# Substitutions in a minibinder against a DUF2267 protein

The target is a DUF2267 domain-containing protein from Actinomycetes.

Target sequence: MSTTTKASAIDHATQVAHSWVNEVARQFDTGDREFAYGVLRAWLHVFRDRLTVEAAAHFAAQLPDLIRGVFYAGWDPSAVPIKYDAEGFAVRLAHDATLDKRDVGKASAAVTNAVTHFLPASHLDKAMGHLPPDVRALLRP

Starting binder sequence: SRRLRRVMRRYAELKDRFPDGSERAQIIVDALGALLASIVVLREFVGEDIIDAFTDDYDRQLDTVERILERYEESQ

Modelled complex:
Amino acid sequence: MSTTTKASAIDHATQVAHSWVNEVARQFDTGDREFAYGVLRAWLHVFRDRLTVEAAAHFAAQLPDLIRGVFYAGWDPSAVPIKYDAEGFAVRLAHDATLDKRDVGKASAAVTNAVTHFLPASHLDKAMGHLPPDVRALLRP
Amino acid sequence: SRRLRRVMRRYAELKDRFPDGSERAQIIVDALGALLASIVVLREFVGEDIIDAFTDDYDRQLDTVERILERYEESQ
């Protein structure tokens, strides 16, 4: 019985989370992994809070374990959906990720591209089907 | 740690109180379970100070969710 053949679920979950952060960093064209994580976390929270409880749960079911944990951290399901438009989404993302407003489009695109790098695009598109066109355009320009 | 064991107990008790909740209640309970599971995974790789911070945040989130679930119960 080889421990190498069955990498522990914990080691795998950590490696997957690192790969997601690394891909966001790559898409944003930065070497700053702490920044990339902050952008990813902020995007997940702003996206989550725009969704109904049911839509958020359906999307979250597709996420790797540690990313799903980040997605649910701080969630107040009694307060959602917060029906902000594209401007409201952008303002919240900029605030939570500590971004210059001019970088919001790049940040949004970087995370969307990273998510669809790991998950079939149809999974994100299904969640986005609950959103108005202007918000969808911000996420998938 | 003592804090992690405490919140694990709190989650288990909360889950037991609302076994046949609405679909929304079940989603909320499952989300808390997924979050707790992620903290347990992280414990193997990070220091106790970091786990304590995640655990304290989780404890506060349990307070919020407990109130939400109690309101659902009162509505039934």
């Amino acid at each position: 019985m080889s421990t190498t053949t069955k990498a522990s679920a914990i080691d795998h979950a950590t490696q997957v989370a690192h790969s997601w952060v690394n891909e966001v960093a790559r898409q944003f064209d930065t070497g700053d992994r702490e920044f990339a994580y902050g952008v990813l976390r902020a995007w997940l929270h702003v996206f989550r809070d725009r969704l109904t409880v049911e839509a958020a749960a359906h999307f979250a079911a597709q996420l790797p374990d540690l990313i799903r944990g980040v997605f649910y951290a701080g969630w107040d399901p009694s307060a959602v959906p917060i029906k902000y438009d594209a401007e409201g989404f952008a303002v919240r993302l900029a605030h939570d990720a500590t971004l210059d407003k001019r970088d919001v489009g790049k940040a949004s695109a970087a995370v969307t591209n990273a998510v669809t790098h790991f998950l079939p695009a149809s999974h994100l598109d299904k969640a986005m089907g609950h959103l108005p066109p202007d918000v969808r355009a911000l996420l998938r320009p | 740690s003592r804090r992690l064991r405490r919140v694990m107990r709190r989650y288990a008790e909360l889950k037991d109180r609302f076994p046949d909740g609405s679909e929304r209640a079940q989603i909320i309970v499952d989300a808390l379970g997924a979050l707790l599971a992620s903290i347990v995974v992280l414990r193997e790789f990070v220091g106790e100070d970091i786990i304590d911070a995640f655990t304290d945040d989780y404890d506060r989130q349990l307070d919020t969710v407990e109130r939400i679930l109690e309101r659902y119960e009162e509505s039934q």

All structures and binding changes here are computed predictions, not measurements.

1. The first variant models V41A, which appears to leave binding about the same. In the binder's second helix, V41 rests against target I10 and L66, which alanine hardly reaches. These contacts seem to contribute little as they stand. The starting design remains the template, the best design so far, on which each variant is built.

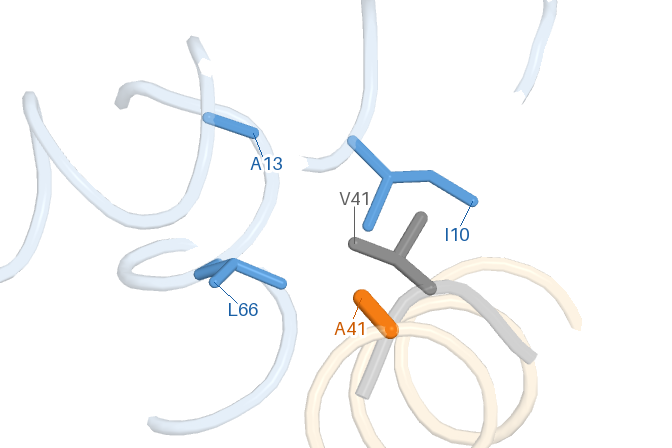
V41A near target I10, A13 and L66, with the old side chain in gray, the new one in orange and target residues in blue. Only one of the repeated predictions is pictured each time, with dashes for its possible hydrogen bonds; the description keeps to bonds found in a majority of the models.

2. With R24M applied, binding is presumably reduced. R24, in helix 2, lies against target V53 and forms a salt bridge with target E54. Methionine cannot pair with that charge, which may matter, but the variant has no reliably modeled pose to inspect. The template is unchanged.

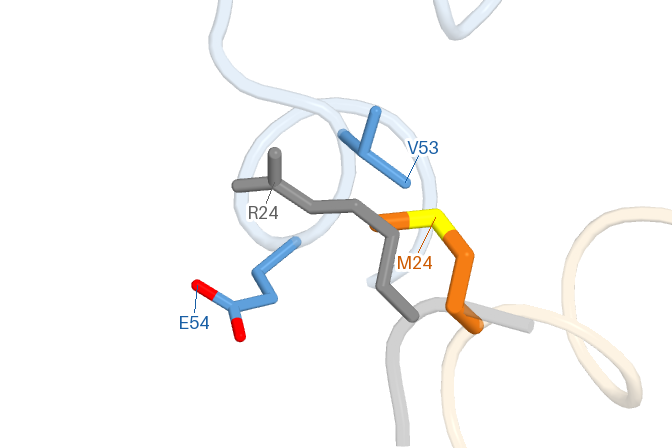
R24M beside target V53 and E54.

3. For Q61V, predicted binding is lower. From helix 3, Q61 hydrogen-bonds to the backbone of target Y72, G74 and W75. Valine's side chain cannot make such bonds, a plausible cost, although the new pose is uncertain. Q61 stays.

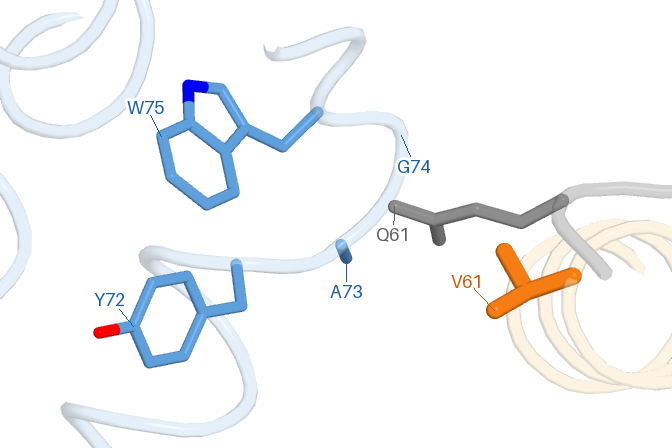
Q61V beside target Y72, A73, G74 and W75.

4. Modeling S38K suggests that it impairs binding. The small S38 in helix 2 only grazes target D65, L66 and G69. Lysine might seem a partner for D65, but the complex has no dependable pose. There may be too little room for it, and S38 stays.

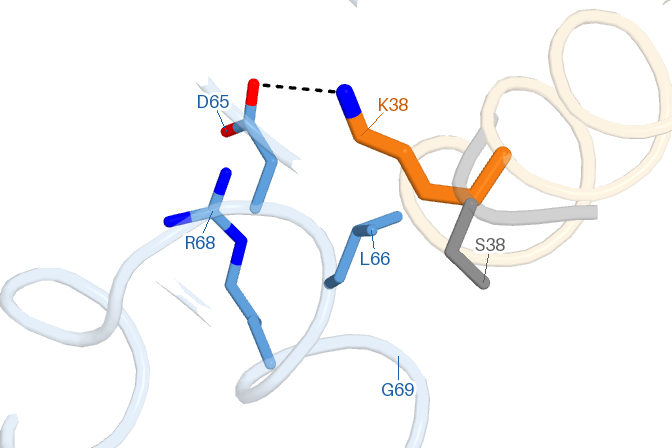
S38K near target D65, L66, R68 and G69.

5. With Q61K applied, binding is expected to fall. Lysine can donate hydrogen bonds, yet, like valine, it leaves the binder's placement uncertain. Both results suggest that the target backbone around G74 suits glutamine's reach and neutral amide. The template keeps Q61.

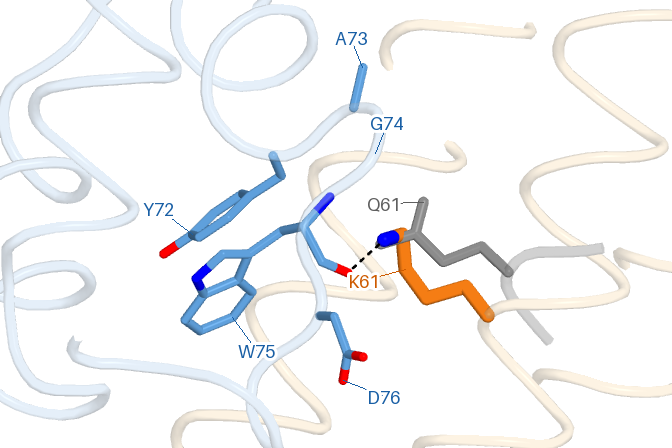
Q61K alongside target residues Y72 through D76.

6. For I28N, computed binding is lower. I28 in helix 2 sits against the ring of target P77, a nonpolar surface that offers little to asparagine's amide. That mismatch is a likely cause, though no trustworthy pose emerges to confirm it. I28 stays.

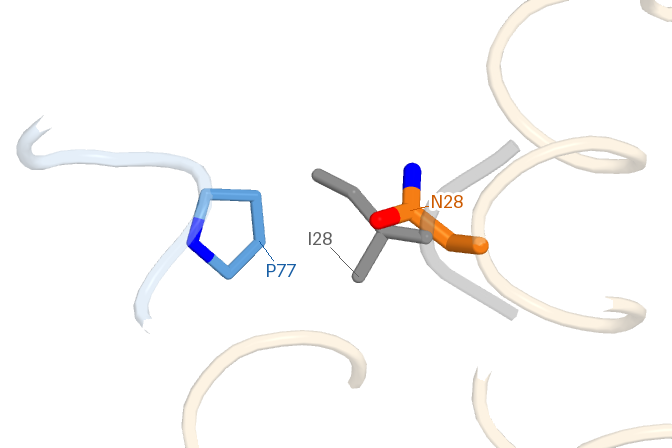
I28N next to target P77.

7. The next variant models R2E, which appears to enhance binding greatly. Neither residue at this helix 1 position keeps a steady target contact, but the pose shifts. Binder E44 gains a salt bridge with target K6, binder I50 meets target R33, and binder F45 moves from target I10 to T14. Binder R24 loses its salt bridge to target E54, and binder L35 leaves target A73. The contacts do not explain how the charge reversal causes this. The variant becomes the template.

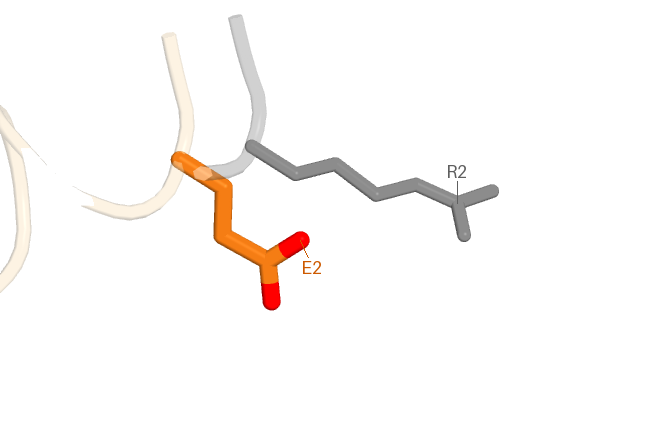
R2E, with no target residue close enough to be drawn.

8. With V41I applied, predicted binding is strongly enhanced. In the shifted pose, V41 touches target I10, A13 and L66, whereas isoleucine lies against A13, D65 and L66. Binder I28 also reaches target W75. The extra carbon probably fills this largely nonpolar site better, even though the earlier trim to alanine made little difference. V41I joins R2E in the template.

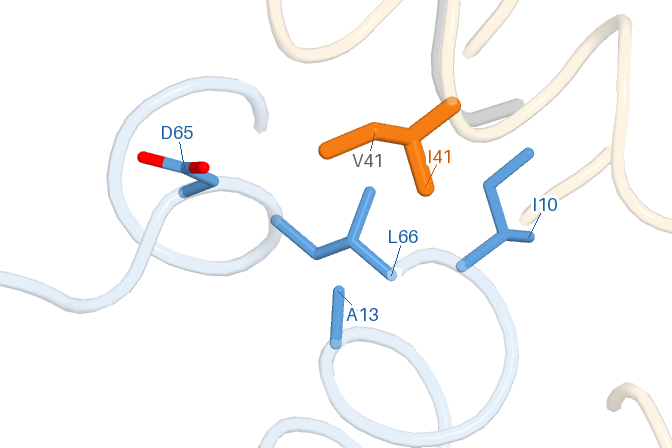
V41I among target I10, A13, D65 and L66.

9. For I51F, modeled binding is much lower. I51, in the loop before helix 3, has no persistent target contact, and phenylalanine only brushes target H18 and V21. Binder I50 gains target T14, but binder I28 loses target W75. The ring may unsettle the fit while adding little packing. I51 stays.

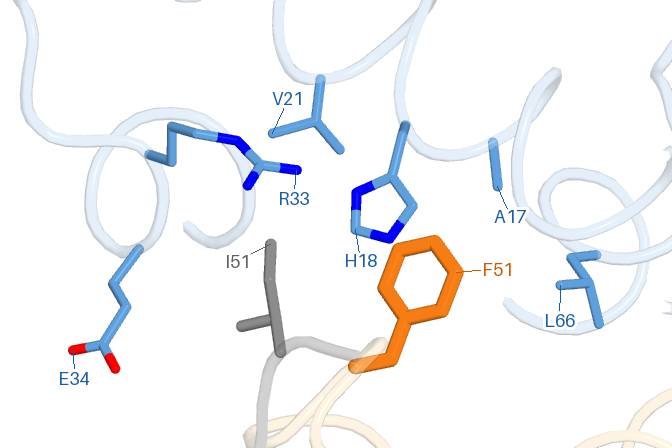
I51F near target A17, H18, V21, R33 and E34.

10. Modeling F54N indicates little effect on binding. F54 in helix 3 nestles against target A17, Y37 and V70, while asparagine holds no lasting contact. Binder E44 and F45 also lose packing against target K6 and T14, respectively. A new hydrogen bond from binder D57 to target Y37 may compensate, but the contacts do not fully explain this tolerance. The template keeps F54.

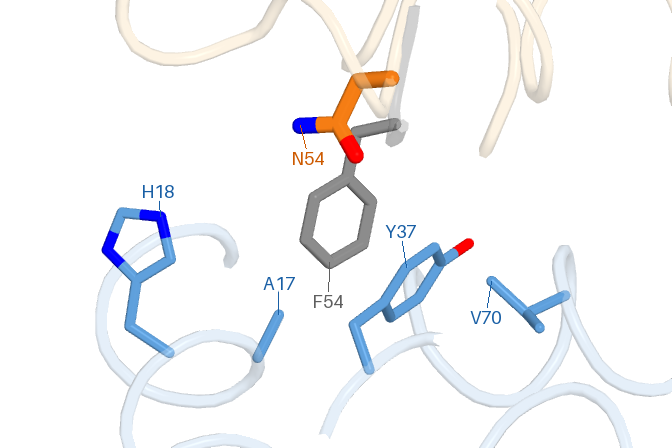
F54N facing target A17, H18, Y37 and V70.

11. With D49G applied, binding is presumably maintained. The loop residue D49 has no regular target partner, and glycine just skims target H18. Binder I50 and I51 gain contacts with target Y37 and H18, respectively, so the loop seems to adjust without net benefit. The substitution is not carried forward.

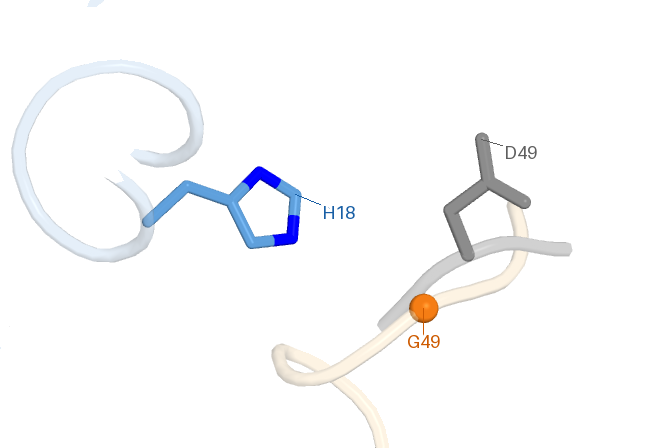
D49G near target H18.

12. For A53G, predicted binding is higher. Near the start of helix 3, A53 leans on target Y37, whereas glycine forms backbone hydrogen bonds with target E34 and Y37. Binder I50 reaches target T14, and binder I51 both packs against target H18 and bonds to it through its own backbone. Removing the methyl group probably lets this stretch settle closer, outweighing glycine's usual cost in a helix. A53G enters the template.

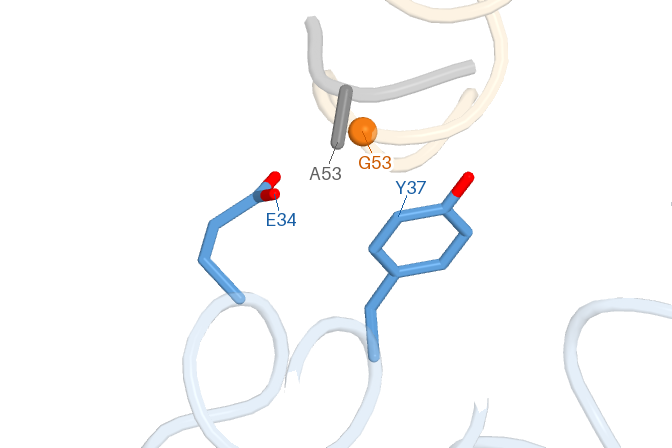
A53G beside target E34 and Y37.

13. This variant models L35Y, which appears to impair binding severely. Tyrosine keeps this helix 2 position's contacts with target G69 and Y72 and adds a hydrogen bond to the backbone of target A73. However, binder I27, A34 and F45 lose target A57, Y72 and I10, respectively. Despite some gains elsewhere, the larger ring seems to disturb how the helix sits. L35 stays.

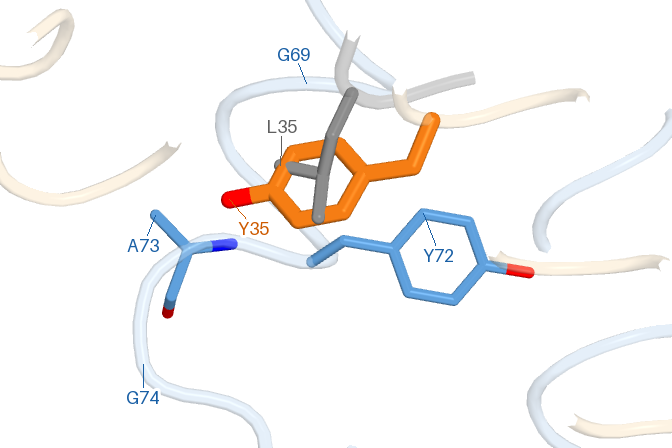
L35Y beside target G69, Y72, A73 and G74.

14. With A31N applied, binding is expected to drop sharply. A31 in helix 2 tucks against target Y72 and W75. Asparagine instead contacts target A57 and hydrogen-bonds to its backbone. Other contacts form, but binder R24 and I27 both lose target V53, and I27 also loses target E54. The aromatic patch likely needs a small nonpolar partner, and A31 stays.

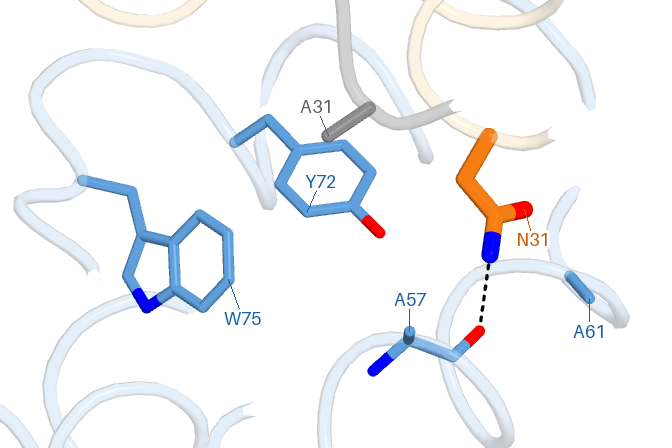
A31N among target A57, A61, Y72 and W75.

15. For E23R, computed binding is roughly steady. E23 in helix 2 scarcely meets target E54, while arginine forms a salt bridge with it. Binder R60 gains target R41, but binder R24 leaves target V53 and binder R67 loses target W75 and D76. The gains and losses may cancel, and the template keeps E23.

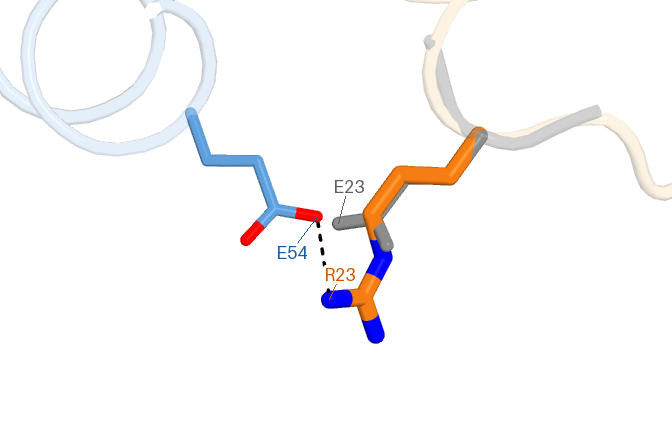
E23R next to target E54.

16. Modeling S38L points to much weaker binding. Leucine presses against target L66 and G69, which serine only grazes. Although contacts form elsewhere, binder I41 loses target A13 and D65, and binder G53 loses its bond to target Y37. Since lysine also fares poorly here, size is the likelier problem than polarity. S38 stays.

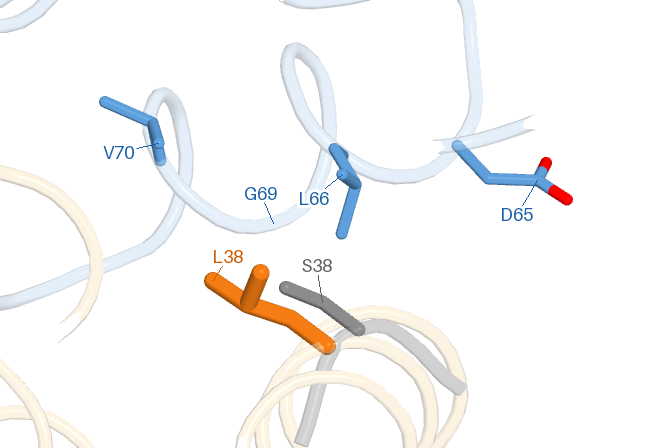
S38L facing target D65, L66, G69 and V70.

The best design overall carries R2E, V41I and A53G. It is predicted to bind far better than the starting design, with a confidently modeled interface.

Final binder sequence: SERLRRVMRRYAELKDRFPDGSERAQIIVDALGALLASIVILREFVGEDIIDGFTDDYDRQLDTVERILERYEESQ

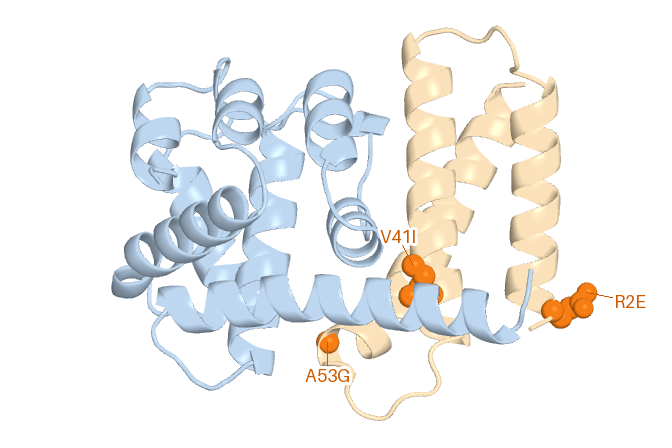
The final complex, with the target in pale blue, the binder in pale orange and the side chains that differ from the start as orange spheres.

For this target, the predictions favor a closely fitted, mostly nonpolar face on binder helix 2. That means isoleucine at 41 against target I10, A13 and L66, leucine at 35 against target G69 and Y72, and isoleucine at 28 against target W75 and P77. Small residues are preferred where the fit seems tight: alanine at 31, serine at 38 and, in helix 3, glycine at 53, whose backbone bonds to target E34 and Y37.

Among polar binder residues, the predictions favor glutamine at 61, which bonds to the backbone of target G69 in the final model, arginine at 24 beside target V53, and glutamate at 2, which seems to act indirectly. Salt bridges link binder E44 to target K6, binder D57 to target R41, and binder R67 and R71 to target D76, though none is tested alone. Binder positions 23, 49 and 54 tolerate the substitutions tried.

The models argue against added bulk at binder positions 35, 38 and 51, and against asparagine at 28 or 31. A new hydrogen bond or salt bridge offers no predicted benefit in the variants where it comes at the cost of existing packing.